Client: My target is a type II toxin-antitoxin system PemK/MazF family toxin from Pasteurellaceae: MLIAELKWVDYNVPTRDDASLIILKPAYCLNLTLAIGAKDESGSDFFYTNIFNLGMIQREKLLMINKGIVIDLYTLDEIENHLKAIINKISGETWNDIVVQLKEYFDWEYQ

The starting minibinder has 72 residues: NIVDMFIGYTDEELEIVKAITREQMAEVKAKIEPLRGQVTPEAHALHREYGILRARLQGAEYRLAKQAEAAQ

The two are predicted to dock like this:
Amino acid sequence: MLIAELKWVDYNVPTRDDASLIILKPAYCLNLTLAIGAKDESGSDFFYTNIFNLGMIQREKLLMINKGIVIDLYTLDEIENHLKAIINKISGETWNDIVVQLKEYFDWEYQ
Amino acid sequence: NIVDMFIGYTDEELEIVKAITREQMAEVKAKIEPLRGQVTPEAHALHREYGILRARLQGAEYRLAKQAEAAQ
């Protein structure tokens, strides 16, 4: 039985401090790159999603994004803890069994 | 951010952006393939670059969709 584990997250901006400031803006959208692999194994596939807050939806009126997560949190640590919680609940007999479940939340690099 | 990209571009220009971005993504993906499964600084940097290109592609797609919505 394999268990999914978040290995790292990148907010695709120059520094983590930059991301910390962006998520405090009244309206933001931020693209994420996630490394997710099996727990106790070295290795990962890469996944992608977007995070944005309610203010971005209010500004745009209609937000058509393939994958996205609406966030009402103010620190990167809180966001990462919630992502870890979602990911750590996913298990399967094979890596592909896990990927099918992860694709409910994220875009997989090989899709 | 993907929501604010390419304001003012025509649909034709956006299709060109998408095509060029896909070519760049393929080039980065070829560099990633030998490092598949690794979580090293080298692999991280390449996957960061790929993520940024992917966001650019999404930005062009978002802009096309918003312009199509406005035309309705």

What is the site like?

Consultant: The target's strands present aromatic W8, F46 and Y48 beside polar D10, N31 and N50, with acidic D107 and E109 in loops. The binder lays its second helix across them, while its N-terminal loop meets target C29, M56 and E60. All structures and outcomes here are computed, not measured in a laboratory.

Client: How would H44F change the binder's engagement with the target?

Consultant: Predicted engagement is about unchanged. In helix 2, histidine rests against target W8 and hydrogen-bonds to D10. Phenylalanine keeps W8 and adds target F46 but gives up the bond, apparently an even trade. The starting design remains the current lead.

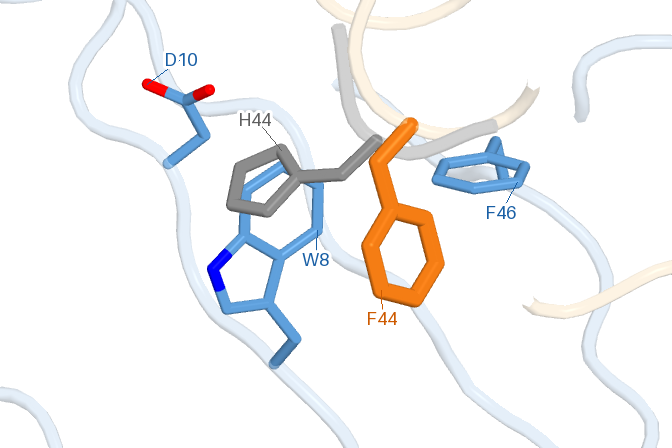
H44F beside target W8, D10 and F46, with the old side chain gray, the new one orange and target residues blue. Throughout, dashed lines are the polar contacts of just the one model drawn; only those that persist from model to model count as bonds in the text.

Client: Is the V3F variant a poorer binder than the current lead?

Consultant: No, it is predicted to be far better. In the N-terminal loop, valine contacts target C29, M56 and E60, and phenylalanine reaches L62 as well. The larger ring probably fills this mostly hydrophobic patch more fully, although contacts also shift elsewhere. V3F is carried forward.

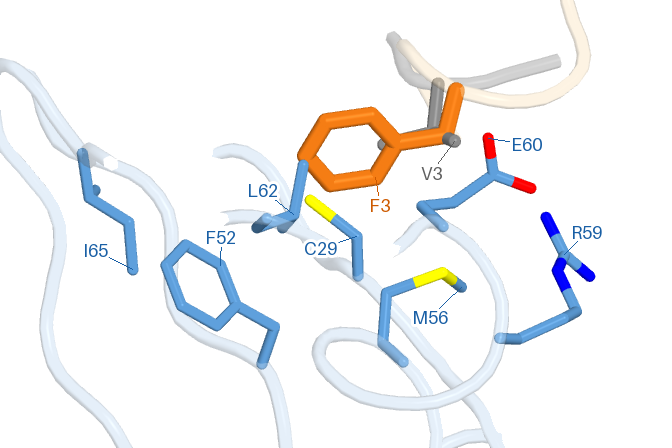
V3F among target C29, M56, E60 and L62.

Client: Would Q38E be a step backward?

Consultant: No, the prediction is more like standing still. This loop glutamine has no stable target contact, and glutamate only grazes target F46, so the new charge has little to act on. It is not adopted here.

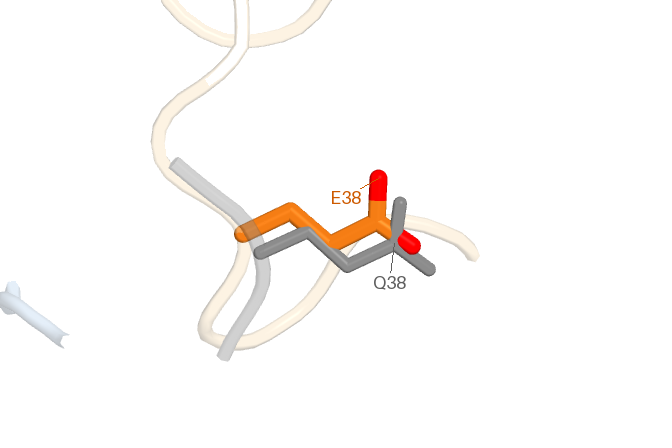
Q38E, with no target residue near enough to show.

Client: Is G37S/H47L beneficial, detrimental or neutral?

Consultant: Beneficial, as modelled. Loop position 37 loses a faint touch on target G43. In helix 2, leucine keeps target F46 and trades histidine's E109 contact and Y48 hydrogen bond for packing against W8. Binder R36 also leaves target Y110 for F46 and a salt bridge with E109. Either the packing or the bridge might help, and neither substitution can be credited alone. Both enter the current lead.

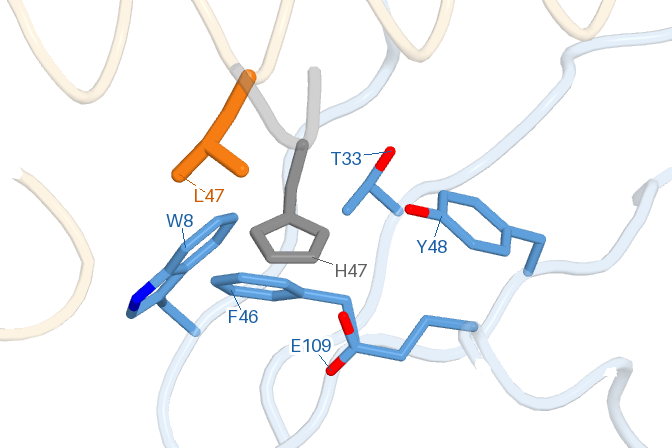
H47L with target W8, F46, Y48 and E109.

Client: What would F3L/I52K do to engagement?

Consultant: It is predicted to weaken it greatly. Leucine retains target C29 and M56 and picks up L63, but loses E60 and L62. In helix 2, lysine abandons isoleucine's packing against target N12. Poorer packing at either place could be responsible, despite new polar contacts elsewhere. Neither is kept.

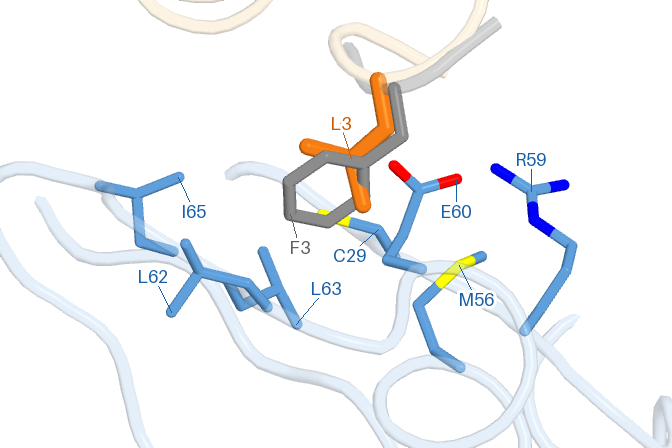
F3L near target C29, M56, E60, L62 and L63.

Client: Does R48S/R54F make a poorer binder?

Consultant: Yes, a far poorer one in the predictions. These helix 2 arginines form salt bridges, R48 with target D10 and R54 with target D107. Serine hardly reaches D10, while phenylalanine still lies against target Y48 and D107 but offers no charge. Losing both bridges is the likely cost, and the arginines stay.

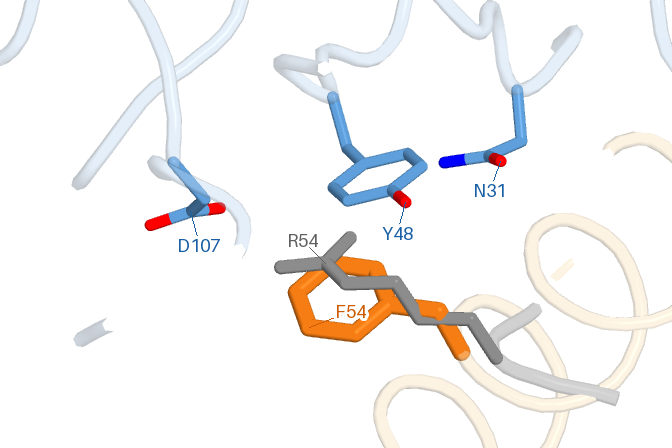
R54F beside target N31, Y48 and D107.

Client: Would R48N/R54G set the binder back?

Consultant: Yes, computed binding worsens sharply. Asparagine hydrogen-bonds to target D10 and the V13 backbone, but both salt bridges are gone again. Glycine makes no lasting contact and may also loosen the helix. The current lead stands.

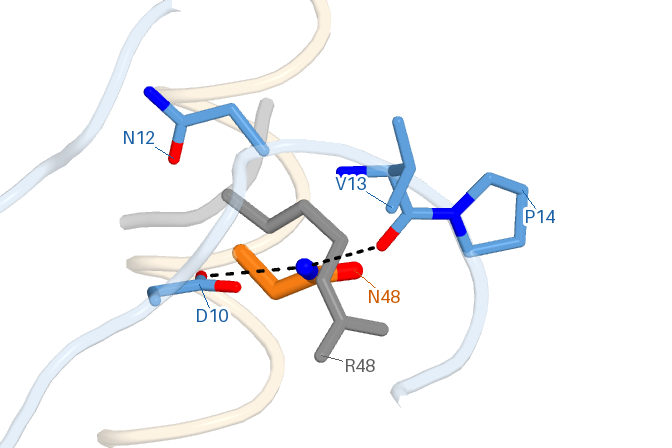
R48N with target D10, N12, V13 and P14.

Client: Which label fits Q38E/V39N: beneficial, detrimental or neutral?

Consultant: Beneficial, by prediction. Neither loop position holds a steady target contact before or after, so direct contacts don't explain it, though binder K29 gains a salt bridge with target E109. Since Q38E alone changes little, V39N or the combination seems responsible. Both are carried forward.

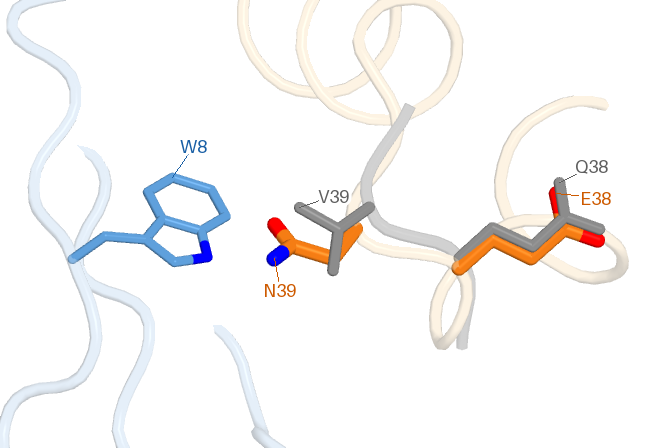
Q38E/V39N with target W8.

Client: How would H44L/L47N affect engagement?

Consultant: Modelled engagement becomes much weaker. Position 44 now only brushes target W8, and position 47 loses W8 while keeping F46. Binder Q58 also loses its hydrogen bond to target N31. Reduced cover over the aromatic patch may be the cause. The pair is dropped.

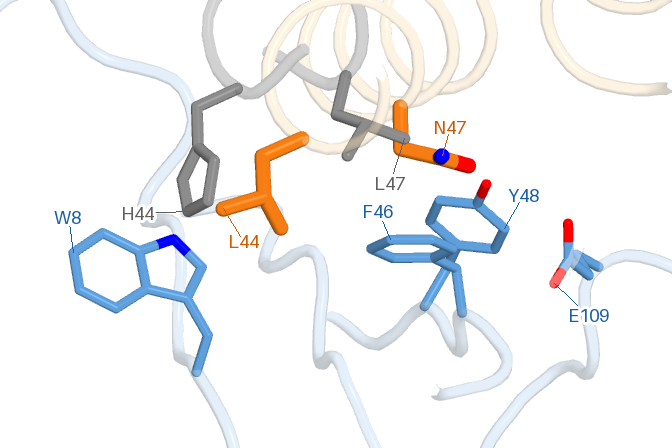
H44L/L47N beside target W8, F46, Y48 and E109.

Client: Is S37G/L47H a poorer binder than the current lead?

Consultant: No, it is expected to bind better. Glycine makes a backbone-to-backbone hydrogen bond with target S44. Histidine gives up target W8, keeps F46, and regains E109 and the Y48 hydrogen bond. Binder N39 now touches target S44, and binder A43 meets target F46. This undoes the earlier favorable G37S/H47L, which suggests that the preferred pair depends on the neighboring loop, now carrying E38 and N39. This design becomes the current lead.

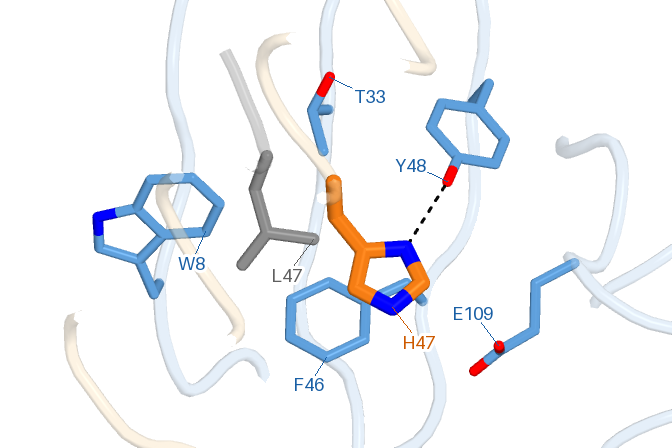
L47H with target W8, F46, Y48 and E109.

Client: Would R48S/Y50R be a step backward?

Consultant: No, predicted binding stays about level. Serine replaces the salt bridge to target D10 with a hydrogen bond and loses N12 and V13. Arginine at helix position 50 preserves packing on target Y48 and adds E109, including a bond to its backbone. That gain may offset the loss. The current lead is unchanged.

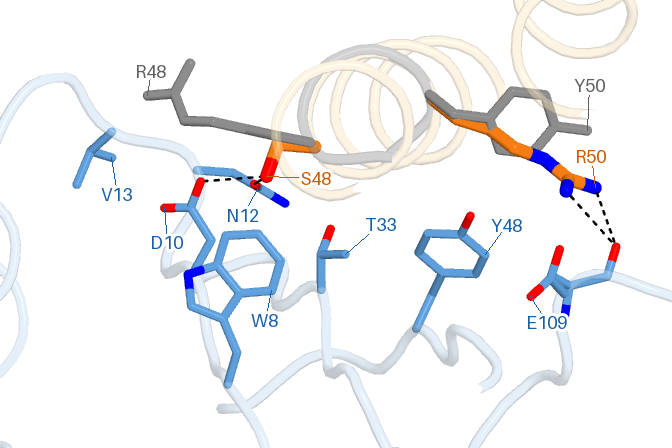
R48S/Y50R near target D10, N12, V13, Y48 and E109.

Client: Would you call G37T/Y62K beneficial, detrimental or neutral?

Consultant: Detrimental, as computed. Threonine loses the backbone bond to target S44 and only skims G43, perhaps because its branched side chain suits the loop poorly. Lysine in helix 2 loses tyrosine's hydrogen bond to target E60 and finds no stable partner, despite its complementary charge. Either loss could matter, and neither substitution is kept.

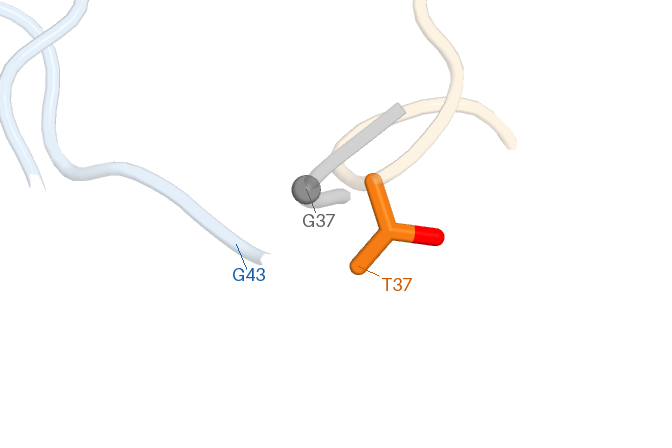
G37T near target G43, with the old binder laid onto the new pose.

Client: How would Q58L/Y62A change engagement?

Consultant: It weakens predicted engagement. Two helix 2 hydrogen bonds disappear, from Q58 to target N50 and from Y62 to target E60. Leucine scarcely meets N50 and alanine has no steady contact, so these polar partners seem poorly served by nonpolar side chains. Binder K66 gains a salt bridge with target E60, but the design is set aside.

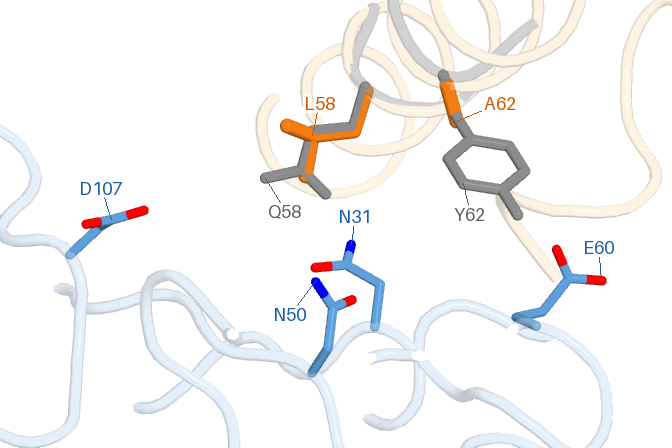
Q58L/Y62A with target N31, N50, E60 and D107.

Client: Is H47I/R54H a poorer binder?

Consultant: Yes, it is modelled as poorer. Isoleucine lies against target W8 and F46 but cannot hydrogen-bond to Y48. Histidine at 54 retains target Y48 and loses the D107 salt bridge. Binder G37 also loses its bond to target S44. Any of these losses could contribute, and the current lead stays.

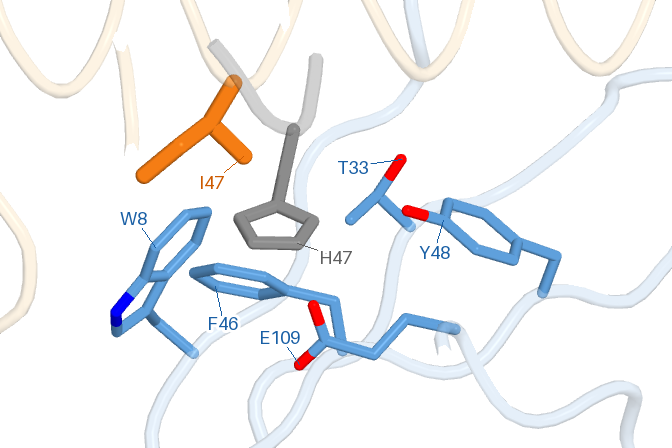
H47I beside target W8, F46, Y48 and E109.

Client: Would N1M/G37H move the binder backward?

Consultant: No, it roughly holds its place in the predictions. At the N-terminus, glancing contacts give way to a backbone hydrogen bond with target C29. Histidine at 37 preserves the backbone bond to target S44, bonds to D45 and leans on Y110. Glycine is thus not the only workable residue there, but the extra contacts bring no clear gain. The pair is not adopted.

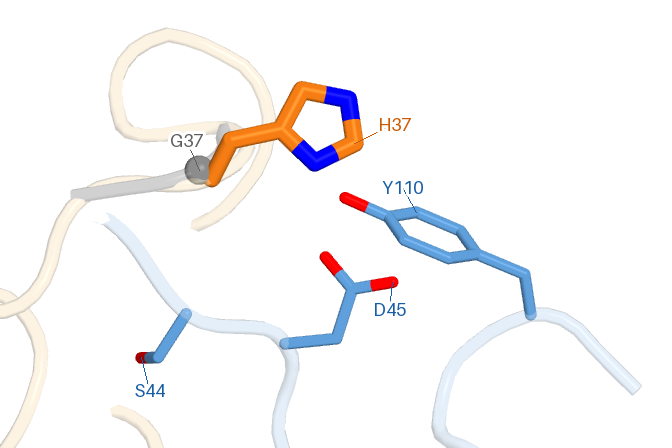
G37H with target S44, D45 and Y110.

Client: Choose one label for F3V/N39V: beneficial, detrimental or neutral.

Consultant: Strongly detrimental, by prediction. Valine at 3 retains only target M56, losing C29, E60 and L62. Valine at 39 adds target W8 and G43 to its S44 contact, while binder H47 loses its bond to target Y48. The earlier V3F result points to the missing ring, though position 39 may share the blame. Neither is kept.

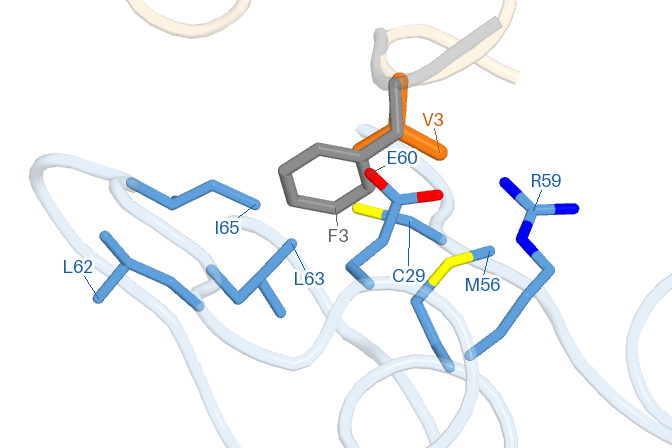
F3V among target C29, M56, E60 and L62.

Client: How would H47S alter engagement?

Consultant: It is expected to weaken it greatly. Serine still touches target F46 but loses the E109 packing and the Y48 hydrogen bond, and binder N39 slips off target S44. Serine is probably too short to span this patch. H47 stays.

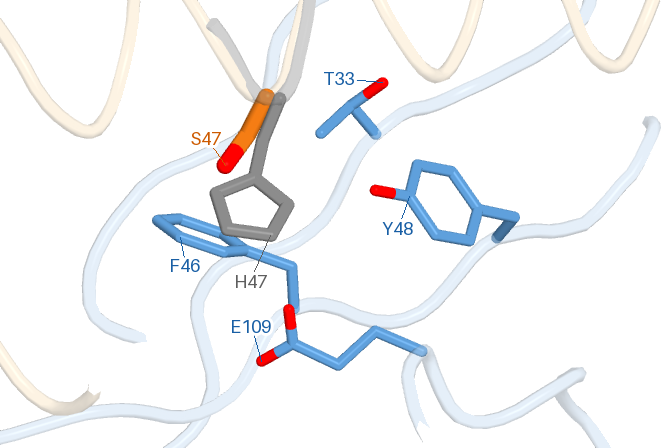
H47S near target T33, F46, Y48 and E109.

Client: Which design comes out best overall?

Consultant: The one carrying V3F/Q38E/V39N, predicted to bind far better than the start, with a confidently modelled interface: NIFDMFIGYTDEELEIVKAITREQMAEVKAKIEPLRGENTPEAHALHREYGILRARLQGAEYRLAKQAEAAQ

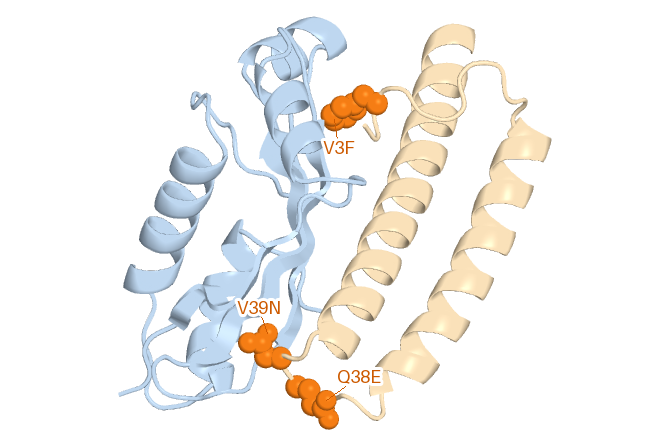
The final complex, with the target pale blue, the binder pale orange and the side chains of V3F/Q38E/V39N as orange spheres.

Client: What does this target want from a binder?

Consultant: The clearest predicted preferences come from single substitutions: phenylalanine over valine at binder position 3, against target C29, M56, E60 and L62, and histidine over serine at 47, spanning target F46, Y48 and E109. Leucine also serves at 47, alongside S37 in the earlier loop. With binder E38 and N39 in place, the predictions favor a residue at 37 that keeps the backbone bond to target S44, as glycine and histidine do.

Paired substitutions give less certain support for arginine at 54 facing target D107, and for hydrogen-bonding side chains at 58 and 62 facing target N50 and E60. Binder R48 pairs with target D10, but serine is tolerated there together with Y50R. The predictions argue against shrinking positions 3 or 47, pulling both 44 and 47 away from target W8, or removing both arginine salt bridges at once.